Scientist: The target is the [ribosomal protein bS18]-alanine N-acetyltransferase from Turicibacter: MMIRKMKESDISVLNQIHEELFHQSFNFVDYAAEKMFHYGIVLEDKGEILGYLVGQLVFEMGDLFYIAVNPTKRGNGYGLKLMDKFISDAKCLLAETISLEVRVSNQPAISLYEKCGFLRASVRKNYYSDGEDALLMVYYFNT

The starting minibinder is: SRREKLREARRLTLRFRDVNRRPWKRAKSRRAGDTDAEADLLDAIDQAILDELEAQVREILAQL

Predicted complex (target, then binder):
């Protein structure tokens, strides 16, 4: 089992996982191409992609866009492994913060982020198209 | 000057961050299963902006 950089040959499988979990498309091309500031990693075991994380690292500011773990593989700490790798890589690049937005109802994700050290920062009212609020969470490297 | 180039690189990089968040925010606000041709067009425009910003930042950093 390993965490590695996202690559172009992953995109077909990533599209399948992303559509299954989020019911939306996402353009992985620049993340798989390692373009400047784009951050993309996968967790794989014996050629099977178990999860992925995409975001950006831009000077002192990081953003987490998506973290996904195959639903049949949840409960094995894979989300935490992906988050720890992202936080570690961001630290090496001298990030000062990582920001994310999450549905206020998504308690499992919020719990994961709090376990990683993310703090609740603010609420964006009626942020999602169905009227749900978003919680802004921030990780601070220097407290 | 070197200082002017560093300021310009930072300005372009902050712009990059803001533009790269746009497709993600549009996707988060969309209902599951909906398609949005206007959002797809805006995503393509934003991608072209990102490509240009990256090229400009790379050019400046290569001169330092």
């Amino acid at each position: 089992m390993m965490i590695r950089k996202m690559k172009e040959s992953d995109i077909s499988v990533l599209n399948q996982i992303h559509e299954e979990l989020f019911h939306q498309s996402f353009n992985f091309v620049d993340y798989a191409a390692e373009k400047m500031f784009h951050y993309g990693i996968v967790l794989e075991d014996k050629g099977e992609i178990l999860g992925y994380l995409v975001g950006q690292l831009v000077f002192e500011m990081g953003d987490l866009f998506y973290i996904a773990v195959n639903p049949t593989k949840r409960g094995n700490g894979y989300g935490l492994k992906l988050m720890d790798k992202f936080i570690s890589d961001a630290k090496c690049l001298l990030a000062e913060t990582i920001s994310l937005e999450v549905r206020v109802s998504n308690q499992p994700a919020i719990s994961l982020y709090e376990k990683c050290g993310f703090l609740r920062a603010s609420v964006r009212k009626n942020y999602y198209s169905d009227g749900e609020d978003a919680l802004l969470m921030v990780y601070y490297f220097n407290t | 000057s070197r200082r002017e180039k560093l300021r310009e690189a930072r300005r372009l990089t902050l712009r990059f961050r803001d533009v790269n968040r746009r497709p993600w925010k549009r996707a988060k606000s969309r209902r599951a299963g909906d398609t949005d041709a206007e959002a797809d067009l805006l995503d393509a425009i934003d991608q072209a902006i990102l490509d240009e910003l990256e090229a400009q930042v790379r050019e400046i950093l290569a001169q330092l």

All structures and effects on binding here are a prediction model's presumably reasonable guesses, not measurements.

What does K28H do to the binder?

Colleague: Lys28, in helix 1, hydrogen-bonds to the target's Glu101 backbone and Tyr128. Predicted binding is essentially unchanged, so the start remains our reference. Histidine rests against target Tyr66 and Tyr128 and makes a backbone bond with Ser129, perhaps offsetting the lost bonds.

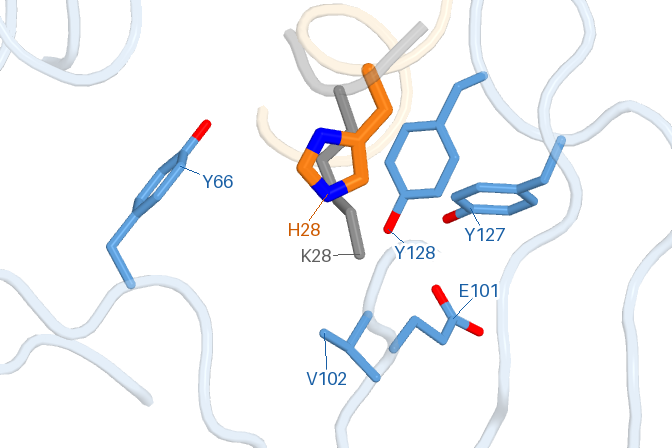
K28H near target Tyr66, Glu101 and Tyr128, with the old side chain gray, the new one orange and target residues blue. In every panel, a dashed line is a polar contact in that particular model; the text counts only contacts that most of the models share.

Scientist: And A27T, next door?

Colleague: Ala27's backbone hydrogen-bonds to target Gln24. The design ranks far worse. It has no reliable pose, so crowding by the branched threonine is only a guess.

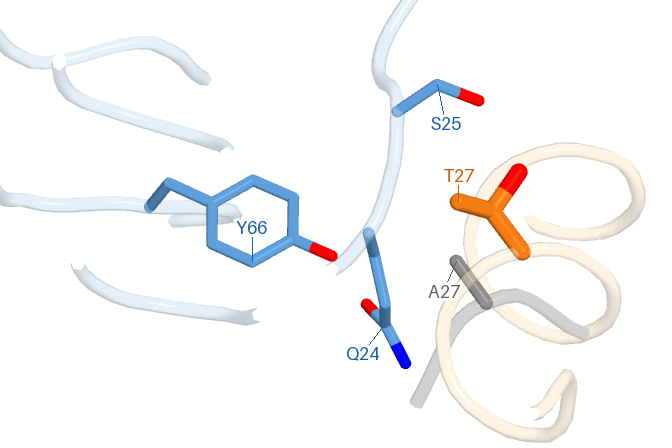
A27T beside target Gln24, Ser25 and Tyr66.

Scientist: What about T13S and S29N together?

Colleague: In helix 1, Thr13 touches target Phe37, Val58 and Phe59, while Ser29's backbone bonds to Ser129. Predicted binding is far stronger, and this becomes the reference. Ser13 keeps both phenylalanine contacts, and Asn29 lies against target Tyr128 and Ser129, bonding to the latter's backbone. Asparagine's longer reach may help, but neither mutation can be credited alone.

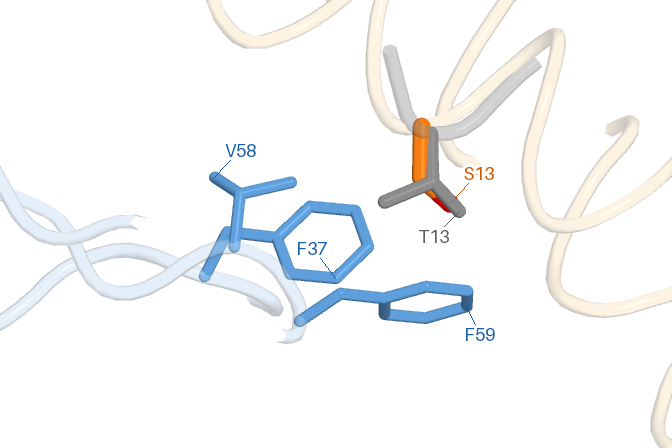
T13S beside target Phe37, Val58 and Phe59.

Scientist: How does N20E fare?

Colleague: Asn20, midway along helix 1, hydrogen-bonds to target Gln56. Glutamate is predicted to destabilize the complex greatly. No dependable pose emerges, but the site may need a small, neutral amide.

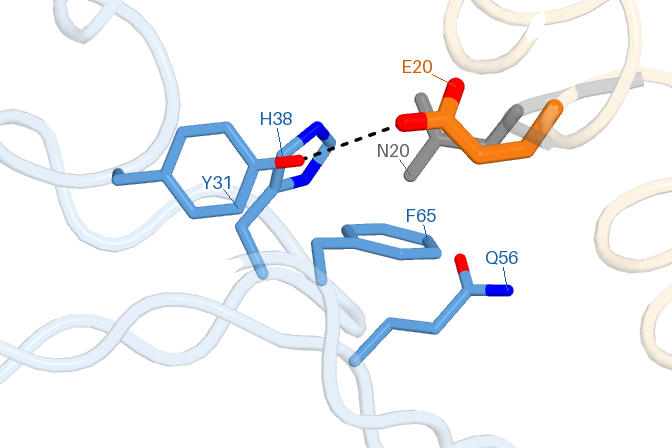
N20E among target Tyr31, His38, Gln56 and Phe65.

Scientist: And F16I, a turn earlier?

Colleague: Phe16 sits against target Phe37 and His38. This design ranks worse. Isoleucine keeps only the Phe37 contact, probably because its short, branched chain covers less surface.

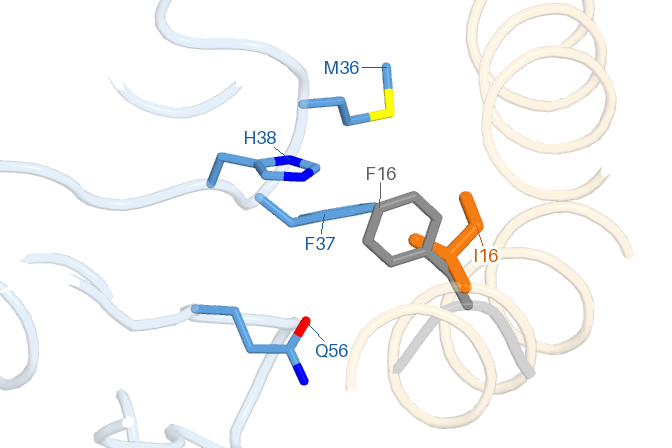
F16I near target Phe37 and His38.

Scientist: What happens with E54Q in helix 2?

Colleague: Glu54 forms a salt bridge with target Lys35 and bonds to the Met36 backbone. The ranking hardly moves, and the reference stays. Glutamine retains the Met36 bond, suggesting the salt bridge is dispensable.

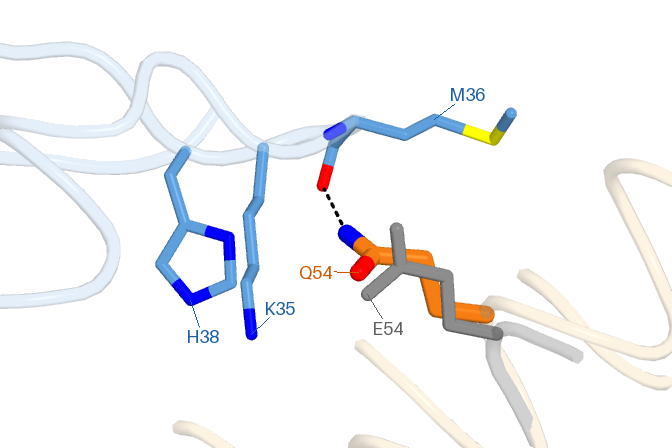
E54Q beside target Lys35 and Met36.

Scientist: Back in helix 1, what about R17S?

Colleague: Arg17 lies across target Val58 and Met61, pairs with Asp63, and bonds through its backbone to Gln56. The mutation is predicted to impair binding severely. Serine adds a bond to Gln56 but loses Met61 and Asp63, so it is probably too short. Binder Arg21 also loses its bridge to target Glu101.

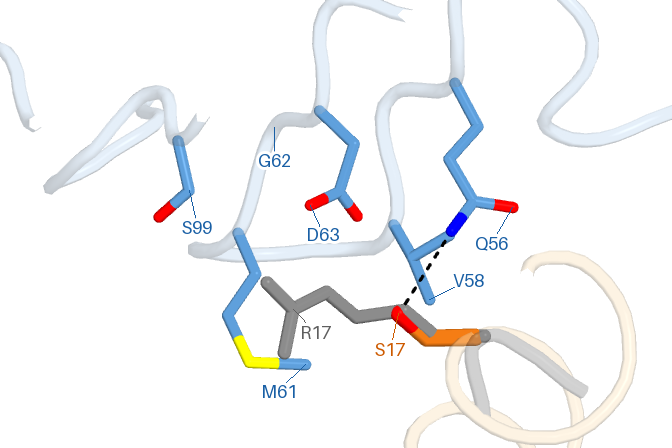
R17S among target Gln56, Val58, Met61 and Asp63.

Scientist: And R17K?

Colleague: Replacing that same arginine, with its Asp63 bridge, gives weaker predicted binding, though the drop is smaller. Lysine keeps the same contacts, so they don't explain it. Arginine's broad guanidinium group may engage the carboxylate better.

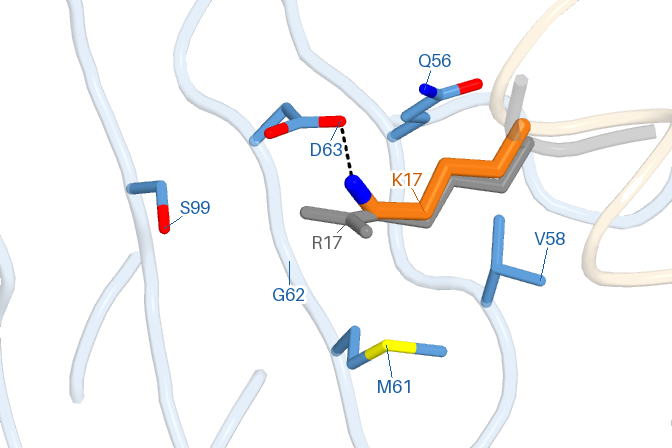
R17K among target Gln56, Val58, Met61 and Asp63.

Scientist: How does F16M compare with the reference?

Colleague: It removes the ring that meets target Phe37 and His38, and ranks about the same, so Phe16 stays. Methionine touches target Met36 and Phe37. Unlike isoleucine, it may be long and flexible enough to find a substitute contact.

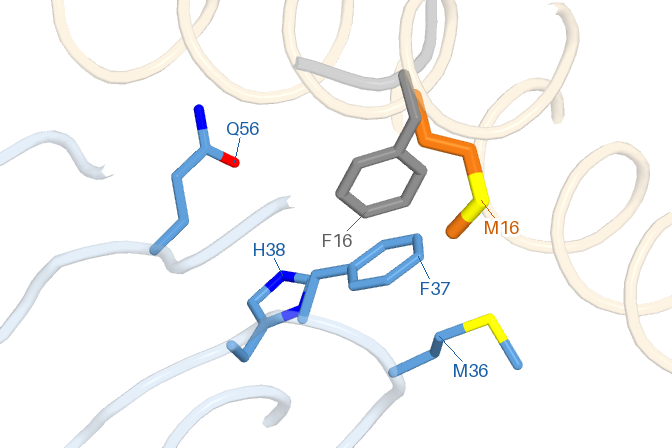
F16M near target Met36, Phe37 and His38.

Scientist: What does R21K do?

Colleague: Arg21 bridges to target Asp63 and Glu101, touches Phe65, and sits near the like-charged Arg124. Predicted binding is similar, and the reference holds. Lysine keeps Asp63 and Phe65, and losing both an attraction and a repulsion may even out.

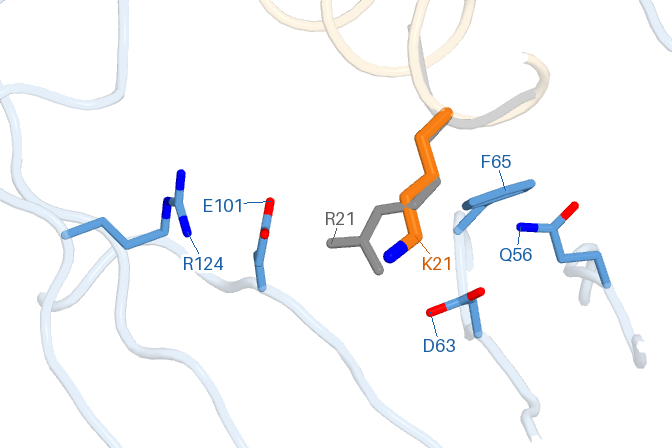
R21K among target Asp63, Phe65, Glu101 and Arg124.

Scientist: And L61P?

Colleague: Leu61, near the end of helix 2, only grazes target Met36. The design ranks far worse, with no trustworthy pose. Proline lacks the backbone hydrogen a helix needs, so it probably disturbs the binder's fold.

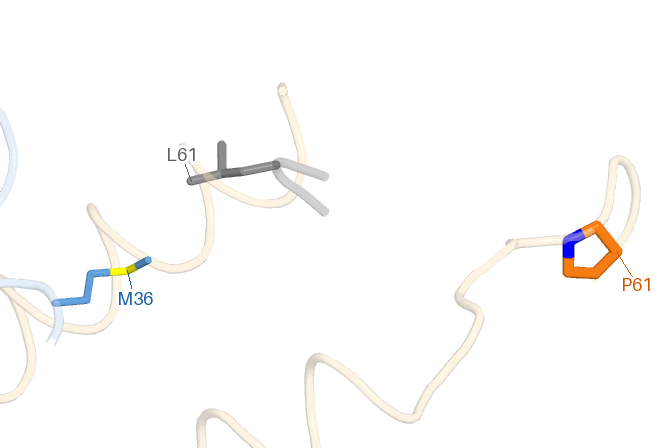
L61P laid onto the earlier design's pose, beside target Met36.

Scientist: What does A27T do on the current reference?

Colleague: Here Ala27 just brushes target Gln24, Ser25 and Tyr66. Threonine is predicted to impair binding, though less than before. It adds only a faint contact with target Phe26, which explains little. Its poorer fit to helices could account for both results.

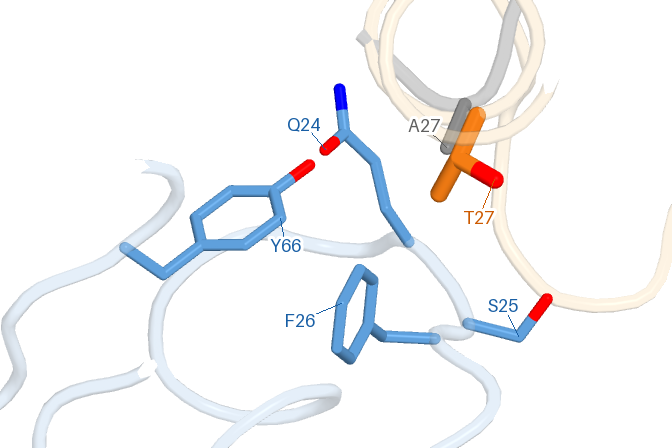
A27T near target Gln24, Ser25, Phe26 and Tyr66.

Scientist: How about N20W?

Colleague: Asn20 both touches and hydrogen-bonds to target Gln56. With tryptophan, predicted binding is far weaker. The ring reaches target Phe65, but the Gln56 bond disappears, and binder Phe16, Arg17 and Arg21 each lose a contact. As with glutamate, a larger replacement seems not to fit.

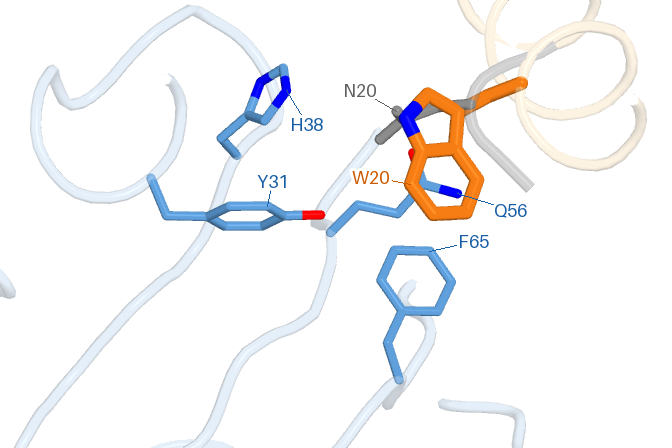
N20W among target Tyr31, His38, Gln56 and Phe65.

Scientist: And W24V, one turn along?

Colleague: Trp24 contacts target Phe65, Tyr66 and Glu101 and bonds to the Phe65 backbone. Valine is predicted to stabilize the complex greatly, giving a new reference. It nestles against target Phe26 and Phe65, while binder Lys28 takes over the backbone bond and meets target Tyr66. A compact hydrophobic residue may let the helix sit better against this aromatic patch.

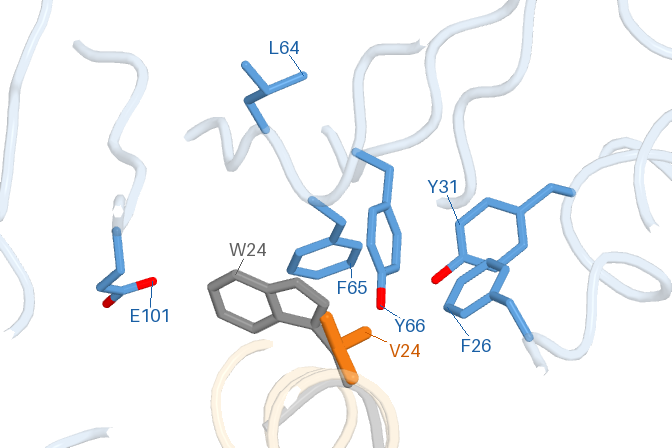
W24V among target Phe26, Phe65, Tyr66 and Glu101.

Scientist: What about A32L in the binder's loop?

Colleague: Ala32 touches target Glu19 and Gln24 and shares a backbone bond with His23. The design ranks about level and isn't carried forward. Leucine adds packing against His23, but the unchanged backbone bond may matter more than side-chain size.

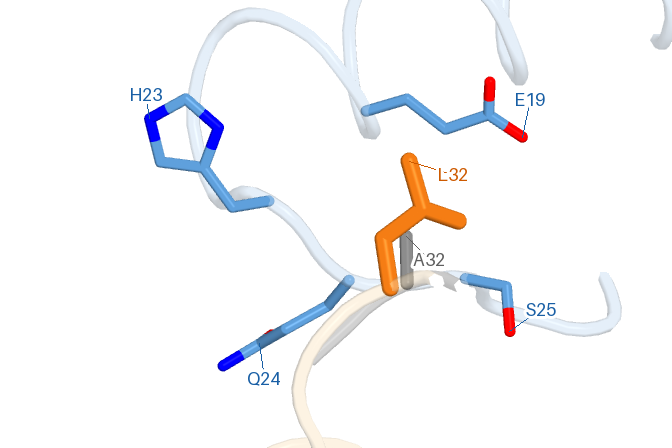
A32L beside target Glu19, His23 and Gln24.

Scientist: And K25Q with K28L?

Colleague: Lys25 leans on target Tyr127, while Lys28 touches Tyr66 and bonds to Gln24 and the Phe65 backbone. Together the mutations are predicted to destabilize the complex. The tyrosine and Gln24 contacts survive, but leucine cannot donate the bond to Phe65. That is a plausible cause, although the two effects can't be separated.

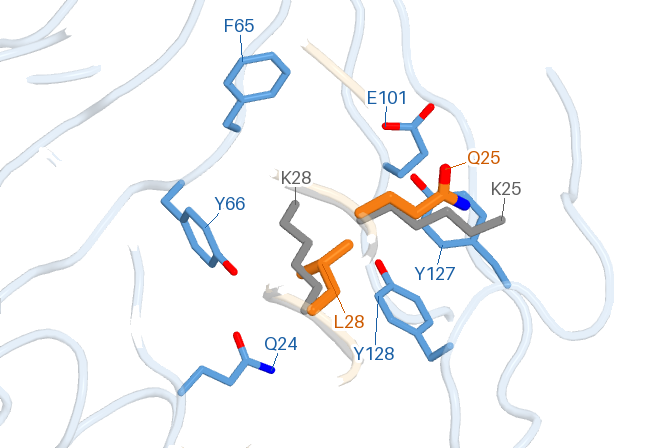
K28L and K25Q near target Phe65, Tyr66 and Tyr127.

Scientist: What does L14I do?

Colleague: Leu14, in helix 1, rests on target Met61. Predicted binding barely changes, and leucine stays. Isoleucine only skims Met61, suggesting that close packing here contributes little.

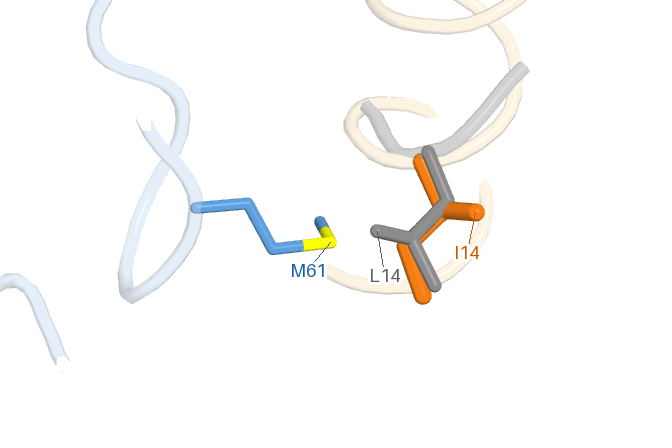
L14I beside target Met61.

Scientist: How does P23Y fare?

Colleague: Pro23, within helix 1, has no lasting contact with the target. The mutation is predicted to improve binding and joins the reference. Tyrosine hydrogen-bonds to target Asn27, and binder Asn20 gains a bond to target Tyr31 and contact with Phe65. The benefit could come from these contacts, from removing a helical proline, or both.

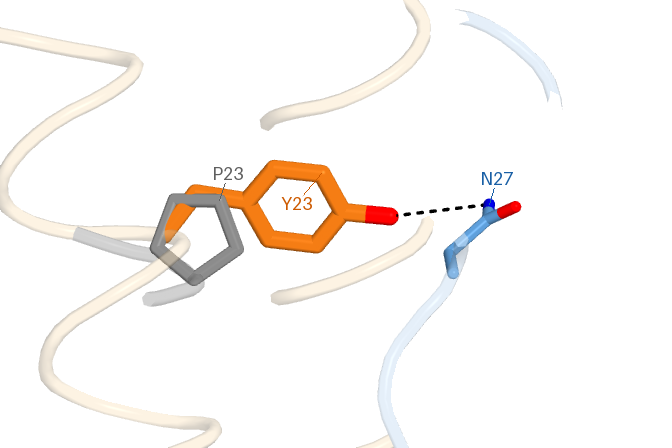
P23Y beside target Asn27.

Scientist: And R21E?

Colleague: Arg21 pairs with target Asp63 and Glu101, against Phe65 and near Arg124. Reversing its charge leaves the ranking about the same, so the reference stands. Glutamate keeps Phe65 but loses both bridges and sits near the negative Asp63, so the contacts don't readily explain the tolerance. Taken with R21K, this suggests charge matters little here.

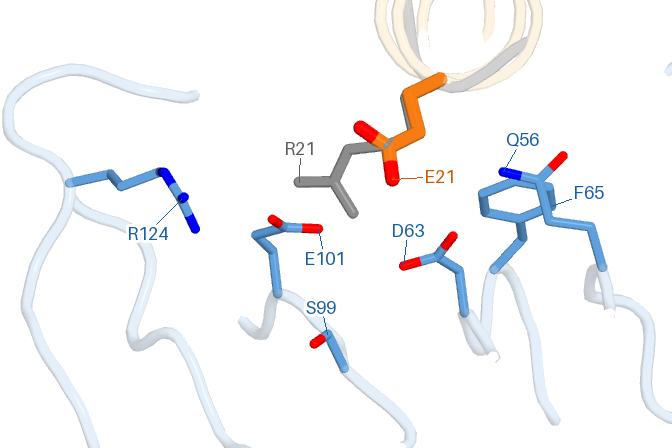
R21E among target Asp63, Phe65, Glu101 and Arg124.

Scientist: Which design ranks best overall?

Colleague: The one carrying T13S, P23Y, W24V and S29N, which ranks far better than the start and has a confidently predicted interface: SRREKLREARRLSLRFRDVNRRYVKRAKNRRAGDTDAEADLLDAIDQAILDELEAQVREILAQL

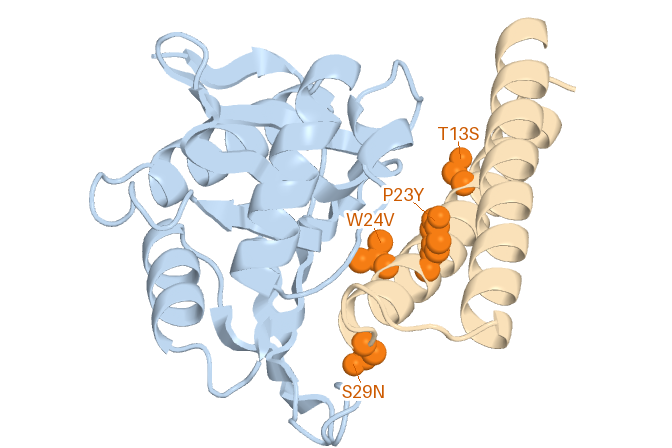
The final complex, with the target pale blue, the binder pale orange and side chains that differ from the start as orange spheres.

Scientist: So what does this target want from a binder?

Colleague: The predictions favor an interface carried mainly by helix 1. They prefer arginine at 17, reaching across target Val58 and Met61 to Asp63, and a small amide at 20 for target Gln56 and Tyr31. The target's aromatic patches suit phenylalanine or methionine at binder position 16 and compact valine at 24. Binder Tyr23 is favored, as are Ser13 and Asn29 as a pair and, once Val24 is present, Lys25 and Lys28 as a pair. Helix 2 adds contacts around target Met36.

Binder positions 14, 21, 32 and 54 tolerate the substitutions tried, even where salt bridges are lost. The predictions argue against shortening Arg17, enlarging Asn20, placing branched residues like isoleucine at 16 or threonine at 27, and putting proline in either helix.